The target is a HEPN domain-containing protein from Pseudomonadota.

Target sequence: MTPEALMSKAVRALESARLLLGSGDIDGACNRAYFAMFDAAKAALIELVPDIDPALAKTHSGLISAFSLHLVKGGTLPVEMGRSLNRAHETRQIADYTGDKVSLEQAKVLVEQASLFVETAHARIRAAP

Starting nanobody sequence: EVQLLESGGGEVQPGGSLRLSCAASGSVSDPKHMSWYRQAPGKQREWVSTISKMRLALYAESVKGRFTISRDNAKNTLYLQMSSLRAEDTAVYYCARRLRLYSASFDDYDYWGQGTLVTVKP

Modelled complex:
């Protein structure tokens, strides 16, 4: 899948996250916010990292590790994006498995972080040679 | 149509400070994100910082801790407070804003400013 197609998916997931948040589906909003970040992170890895191993980007842990190692560690993207991606993944897992509630306020912040993540990944991809 | 006008550039000594502004004129929509970019002579345009509607902000690592982005939603104005300026910060600074997220591709921002020159003396 091309970086452009992944970014389009990320934008659609973000729109879904906002709709779900507005309807009171907190877990759904967190899920869609995470996948918006996931798709944007994959697009950034493909566009900005020569010779990236596609297998590292196929699992959640693989993607998060690759993003941190290749884009955050070198300063290509802000460390806060690596933190946001990891937190979004953890929040999705908590909502899915533990019975602990994710609050409306936490979900609002997560959706806003996803919005900023997607925009910033797009900005960095567009600035690439 | 909307026009973005950057201001506040100028010459400054190393270690100095400047505050850039970006005001919108004309009919104004509520932007989702507003950004600063810069372009030094002979170099590609570089992303500097982005701020969301809720004022969450991200910075390029080269400016983190030295630059602060902010927005005044009532005045529809974007700011960049620059401190501890270095020769490497010399560039034309551009603001940009994104109004819609429904673009089918990596289109440019909906609006770009004309730029304001910042020169940090050697």

All structures and changes in binding described here are a computational model's predictions, not experimental observations.

## Mutant 1: A104T and F106L

Both edits fell in the binder's CDR3, where Ala104 made a backbone hydrogen bond to target Ser8 and Phe106 lay against target Glu4, Met7 and His122. The mutant ranked lower than the starting design. It could not be placed reliably on the target, so its contacts were unknown, though losing the aromatic ring may have cost some packing.

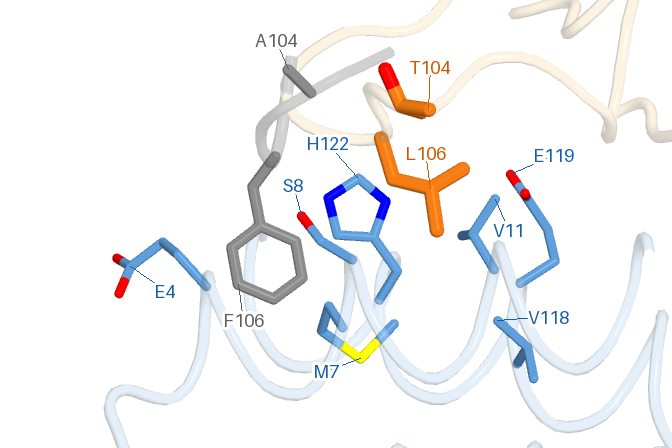
A104T and F106L near target Glu4, Met7, Ser8 and His122, with old side chains gray, new ones orange and target residues blue. These views use one predicted model apiece and draw its polar contacts as dashes; only those that persist from model to model count as bonds in the text.

## Mutant 2: S52I and D107Y

Binder Ser52, in CDR2, hydrogen-bonded to target Glu112, while Asp107 in CDR3 only grazed target His122 and Arg126. Computed binding went down sharply from the start, and no dependable pose emerged. Isoleucine's side chain cannot replace serine's hydrogen bond, but either edit could have been responsible.

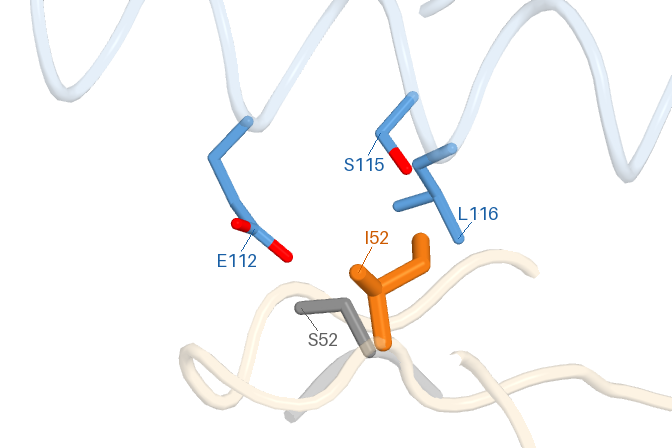
S52I laid onto the earlier pose, beside target Glu112, Ser115 and Leu116.

## Mutant 3: H33G and T50R

His33 in the binder's CDR1 hydrogen-bonded to target Ser115 and touched Glu119, and Thr50 in CDR2 rested on target Leu116. This mutant scored far below the starting design. Its placement was uncertain, but glycine removed a contacting side chain and arginine put a long, charged one beside a leucine, both plausible costs.

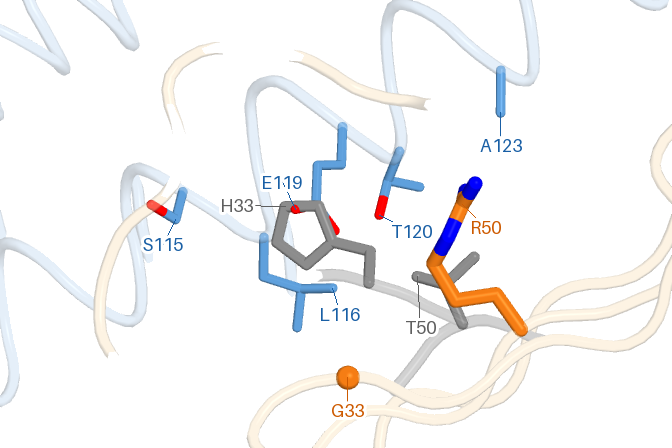
H33G and T50R with target Ser115, Leu116 and Glu119.

## Mutant 4: D108Q and Y109H

Neither Asp108 nor Tyr109, both in CDR3, kept a consistent contact with the target. Computed binding was essentially unchanged, and the starting design remained the best design so far. The new residues were just as detached, which probably explained the tolerance.

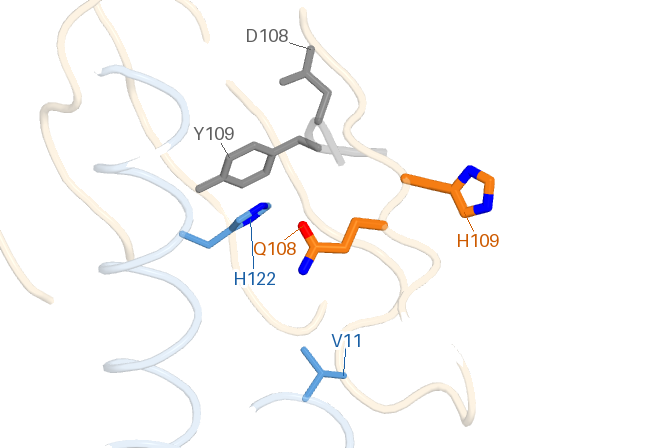
D108Q and Y109H near target Val11 and His122, with the old binder laid onto the new pose.

## Mutant 5: R98K and F106P

In CDR3, Arg98 formed a salt bridge with target Glu119, and Phe106 covered target Glu4, Met7 and His122. The mutant was predicted to bind far worse than the start and had no trustworthy pose. Lysine keeps the charge with a shorter reach, while proline removes the aromatic ring and constrains the backbone. Either might have unsettled the loop.

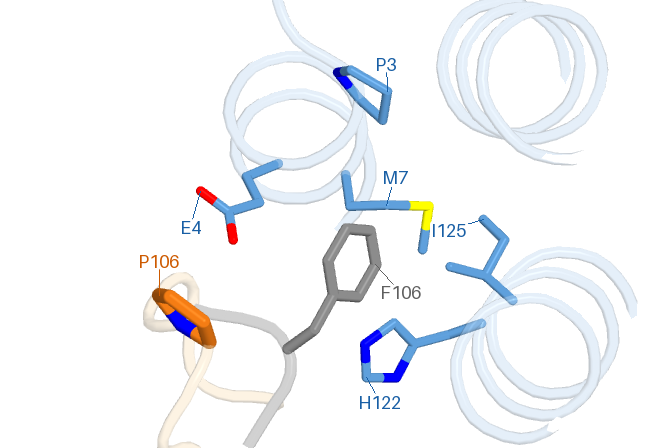
F106P with target Glu4, Met7 and His122.

## Mutant 6: A57F and F106Q

Ala57 in CDR2 only brushed target Leu116, whereas binder Phe106 sat against target Glu4, Met7 and His122. The pair ranked far lower than the start, with its binding geometry unresolved. Polar glutamine may have been a poor substitute for the ring, although added bulk at position 57 could also have interfered.

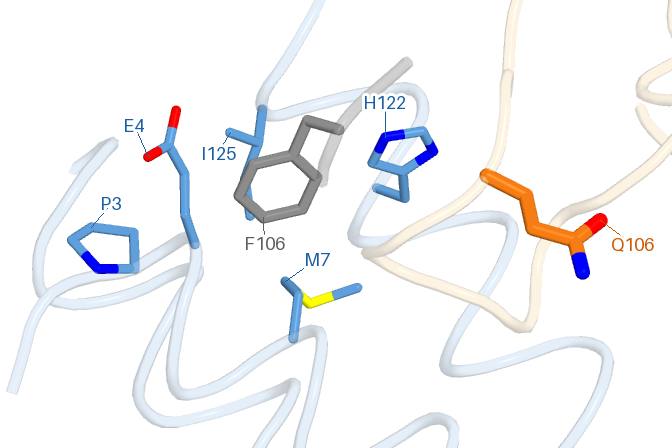
F106Q laid onto the earlier pose, near target Glu4, Met7 and His122.

## Mutant 7: T50H and L56M

These CDR2 edits replaced Thr50, which touched target Leu116, and Leu56, which touched target Glu112. Computed binding fell far below that of the start. No reliable pose showed why, but histidine, like arginine earlier, may have been too large for position 50.

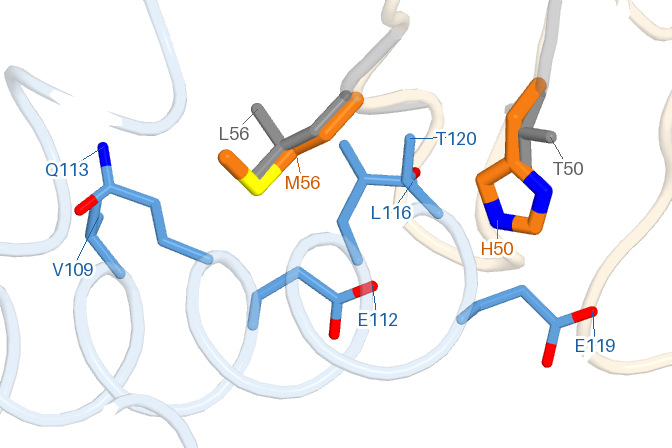
T50H and L56M laid onto the earlier pose, among target Glu112, Gln113, Leu116 and Glu119.

## Mutant 8: S52F and L58F

In CDR2, Ser52 hydrogen-bonded to target Glu112, and Leu58 nestled among target Pro78, Glu80, Met81, Leu116 and Thr120. The mutant scored below the start, and its contacts could not be established. The lost hydroxyl or crowding from the added rings might have contributed, but the two edits could not be judged separately.

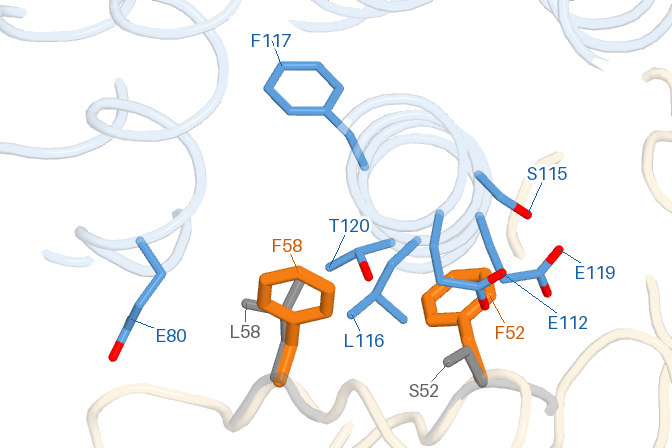
S52F and L58F laid onto the earlier pose, with target Glu80, Glu112, Leu116 and Thr120.

## Mutant 9: H33I and M54A

Binder His33 contacted target Ser115 and Glu119, and Met54 in CDR2 leaned on target Glu112. This combination ranked far lower than the start and gave no convincing pose. One edit removed a hydrogen-bonding ring and the other most of a side chain, so both may have thinned the interface.

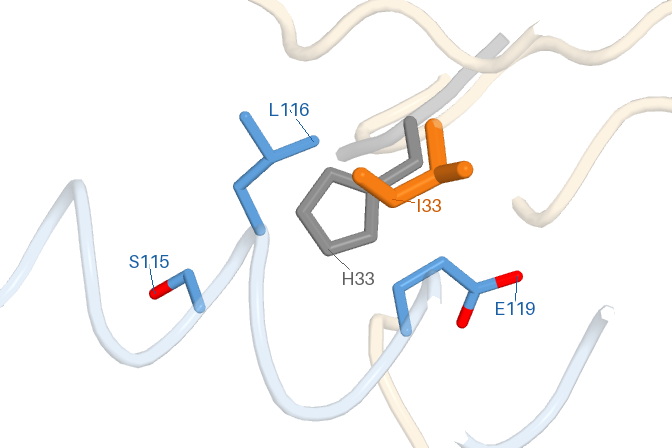
H33I beside target Ser115, Leu116 and Glu119.

## Mutant 10: S52R and F106L

Binder Ser52 was paired with target Glu112, and binder Phe106 with target Glu4, Met7 and His122. Predicted binding dropped steeply from the start, leaving the pose uncertain. Arginine might seem suited to a nearby glutamate, but its bulk or the loss of the Phe106 ring may have outweighed any attraction.

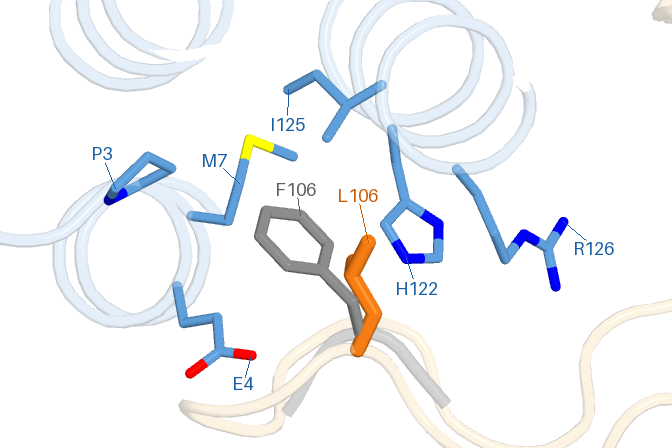
F106L laid onto the earlier pose, near target Glu4, Met7 and His122.

## Mutant 11: S52N and S103G

Binder Ser52 hydrogen-bonded to target Glu112, while Ser103 in CDR3 had no lasting contact. The mutant scored above the start and became the best design so far, so both edits were carried forward.

The binder shifted, and its Asn52 hydrogen-bonded to target Glu119 instead. Framework Tyr37 gained a hydrogen bond to the backbone of target Ala123 and contact with Ala127, and framework Trp47 reached target Arg124. In exchange, binder His33 left target Ser115, and binder Thr50 left target Leu116. A small polar amide probably suited this acidic surface, although Gly103, which made no steady contact, may have helped by freeing the loop.

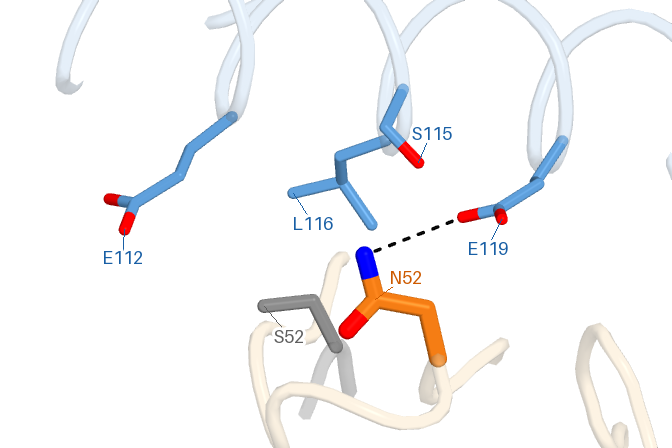
S52N with target Glu112, Ser115, Leu116 and Glu119.

## Mutant 12: Y102R and F106L

In the shifted pose, Tyr102 in CDR3 lay on target Met7 and Val11, and binder Phe106 had no stable partner. The mutant was predicted to bind far worse than the best design so far. Arg102 merely skimmed target Glu15, while Leu106 met target Glu4, Met7 and His122, and binder Met54 gained contact with target Glu112. Lost tyrosine packing may have mattered, but so may a change in loop shape from F106L.

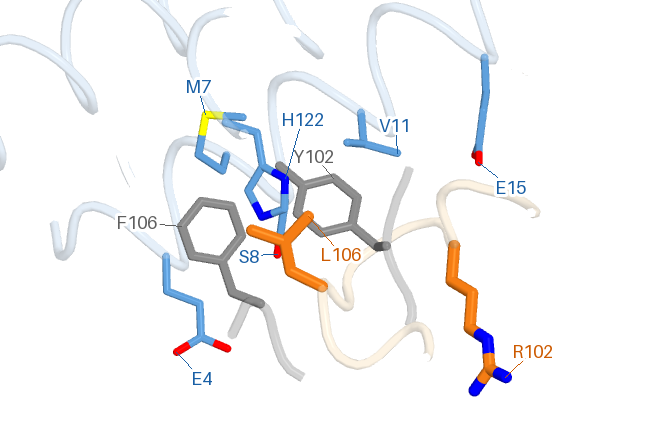
Y102R and F106L near target Met7, Val11, Glu15 and His122, with the old binder laid onto the new pose.

## Mutant 13: L101P and F106L

Leu101 in CDR3 touched target Val11, Glu119 and His122 and made a backbone hydrogen bond to that histidine. Binder Phe106 lacked a steady contact. Computed binding went far down from the best design so far, and no pose was dependable. Proline has no backbone NH and may have distorted a well-seated segment, though F106L again clouded the interpretation.

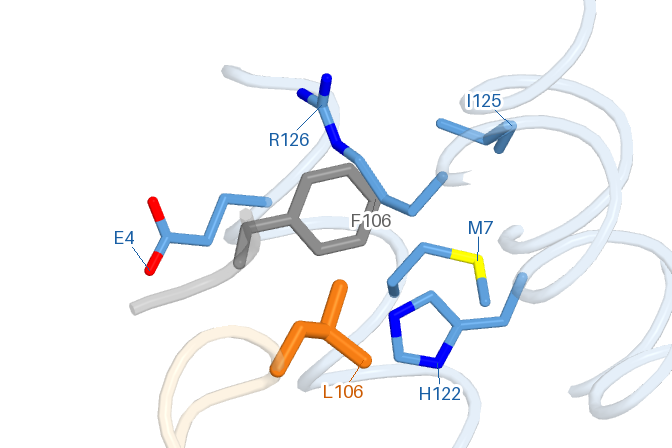
F106L laid onto the earlier pose, with target Glu4, Met7, His122 and Arg126.

## Mutant 14: Y59Q and A104G

Tyr59 in CDR2 lightly touched target Pro78, and binder Ala104 no longer held a regular contact. The mutant ranked higher than the best design so far, and both edits were kept.

Gln59 still only grazed target Pro78, and Gly104 just reached target Ser8. Elsewhere, binder His33 and Tyr109 gained packing against target His122, while binder Asp107 came near the like-charged target Glu4. The edited residues' own contacts did not explain the gain, but a more flexible CDR3 may have settled better around target His122.

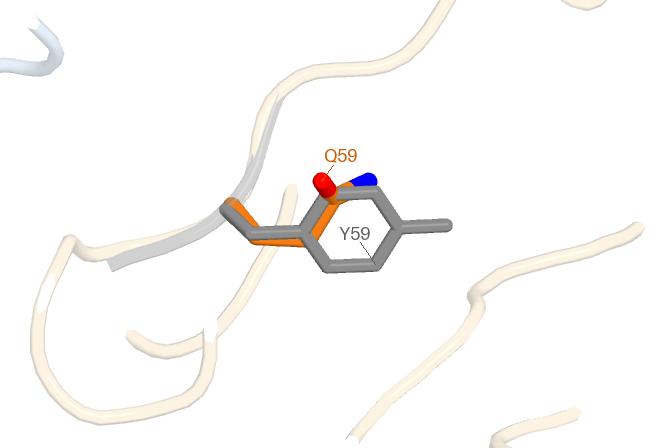
Y59Q, with no target residue close enough to be drawn.

## Mutant 15: L56F and D107Y

Binder Leu56 rested on target Glu112 and Leu116. Binder Asp107 sat near target Glu4 and made a backbone hydrogen bond to target Arg126. The mutant scored far below the best design so far.

Tyr107 kept that bond, hydrogen-bonded to target Glu47 and lay against target Glu4, Glu47 and Ile125. However, Phe56 lost target Leu116, and framework Arg45 lost its hydrogen bond to the backbone of target Arg126. These losses may have outweighed both the added contacts and the relief of charge repulsion.

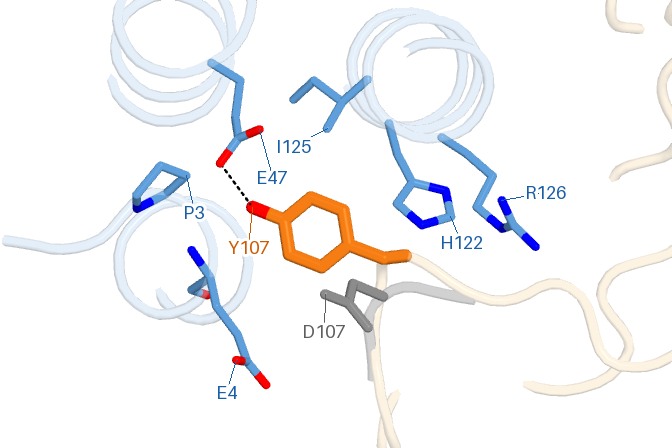
D107Y among target Glu4, Glu47, Ile125 and Arg126.

## Mutant 16: H33I and S105R

Binder His33 now touched target Glu119 and His122, hydrogen-bonding to the latter, and Ser105 in CDR3 brushed target Glu4, Met7 and Ser8. Predicted binding was far worse than for the best design so far. Ile33 retained only target Glu119, and Arg105 found no steady partner. Losing the histidine's hydrogen bond was a likely cost, consistent with the earlier edits at position 33.

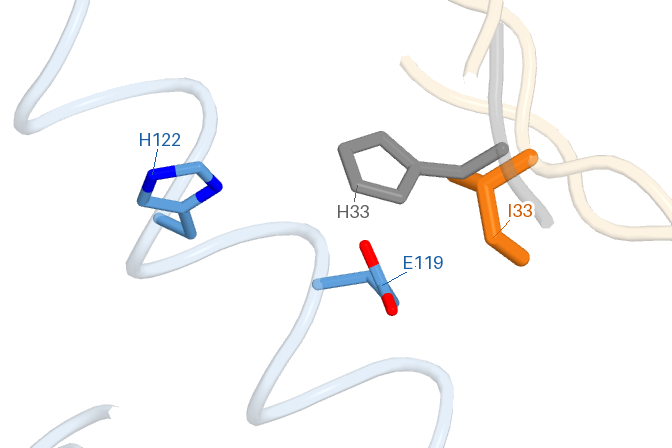
H33I beside target Glu119 and His122.

## Mutant 17: L58F and Y102R

Binder Leu58 occupied the patch formed by target Pro78, Glu80, Met81, Leu116 and Thr120, and binder Tyr102 lay on target Glu15. Computed binding went up, and this mutant became the best design so far, with both edits retained.

Phe58 touched the same residues, perhaps filling the largely nonpolar patch more fully, while Arg102 only grazed target Val11. Binder Asn52 gained contact with target Leu116, and binder Leu101 with target His122, although binder Lys32 approached the like-charged target Arg18. Each edit had appeared in a lower-ranking mutant, which suggested that the accompanying edit or the background had mattered there.

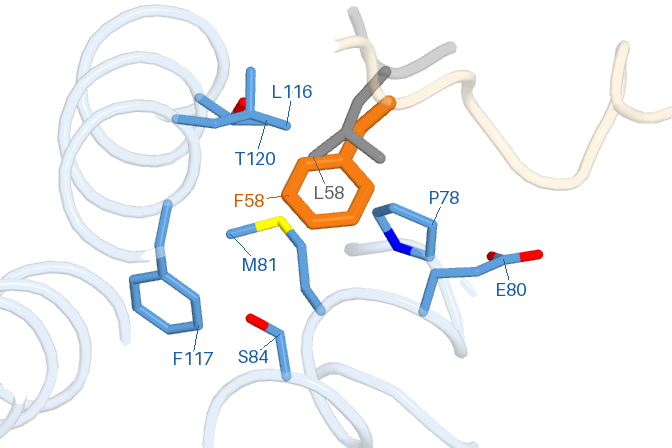
L58F among target Pro78, Glu80, Met81, Leu116 and Thr120.

## Mutant 18: M54A and D110T

Binder Met54 touched target Glu112, and Asp110 in CDR3 had no persistent contact. The mutant ranked lower than the best design so far and was not kept.

Ala54 still reached target Glu112, and Thr110 stayed unengaged. Binder His33 traded target His122 for a hydrogen bond to Ser115, and binder Asn52 lost its bond to target Glu119. New contacts from binder Leu56 to target Gln113 and binder Phe58 to target Phe117 apparently did not compensate.

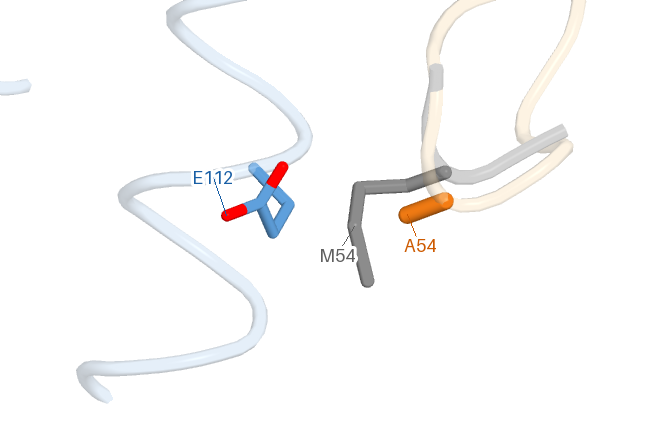
M54A beside target Glu112.

## The final design

Mutant 17 was the best overall, carrying S52N, L58F, Y59Q, Y102R, S103G and A104G. It ranked far higher than the starting design, and its interface was predicted with confidence.

Final sequence: EVQLLESGGGEVQPGGSLRLSCAASGSVSDPKHMSWYRQAPGKQREWVSTINKMRLAFQAESVKGRFTISRDNAKNTLYLQMSSLRAEDTAVYYCARRLRLRGGSFDDYDYWGQGTLVTVKP

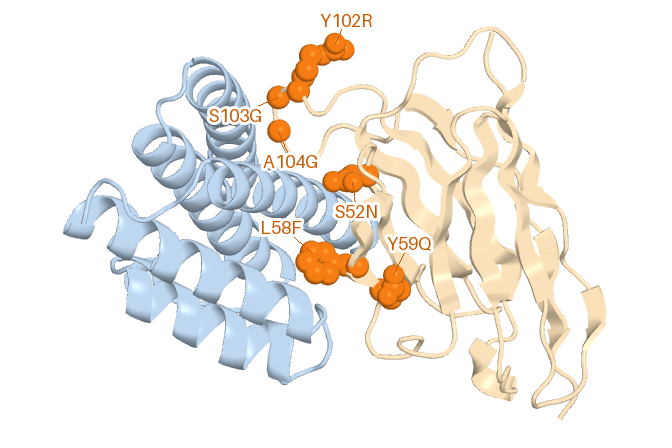
The whole final complex, with the target pale blue, the binder pale orange and side chains that differ from the start as orange spheres.

## What the target wants from a binder

The predictions favored a binder spread along the target helix from Glu112 to Ala127. Large nonpolar side chains, Trp47 and Phe58 on the binder, covered the area around target Pro78 and Thr120, with binder Leu56 on target Leu116. Compact hydrogen-bonding side chains suited the polar middle, where binder Asn52 met target Glu119 and binder His33 met target His122. Framework Tyr37 and Arg45 bonded to the backbone near the helix's end, and salt bridges joined binder Lys64 to target Glu80 and binder Asp108 to target Arg126.

In CDR3, the favored design kept nonpolar Leu101 against target Val11, Val118, Glu119 and His122, and aromatic Phe106 against target Pro3, Glu4, Glu47 and Ile125. Glycines at 103 and 104 may have let the loop adapt.

Because edits always came in pairs, preferences at single positions remained inferences. The predictions disfavored every mutant that replaced binder His33 or Phe106, enlarged Thr50, shortened Met54, altered Leu56, or put isoleucine, phenylalanine or arginine at 52, tyrosine at 107 or proline in CDR3. They favored keeping the central hydrogen bonds and the surrounding nonpolar packing over adding contacts at their expense.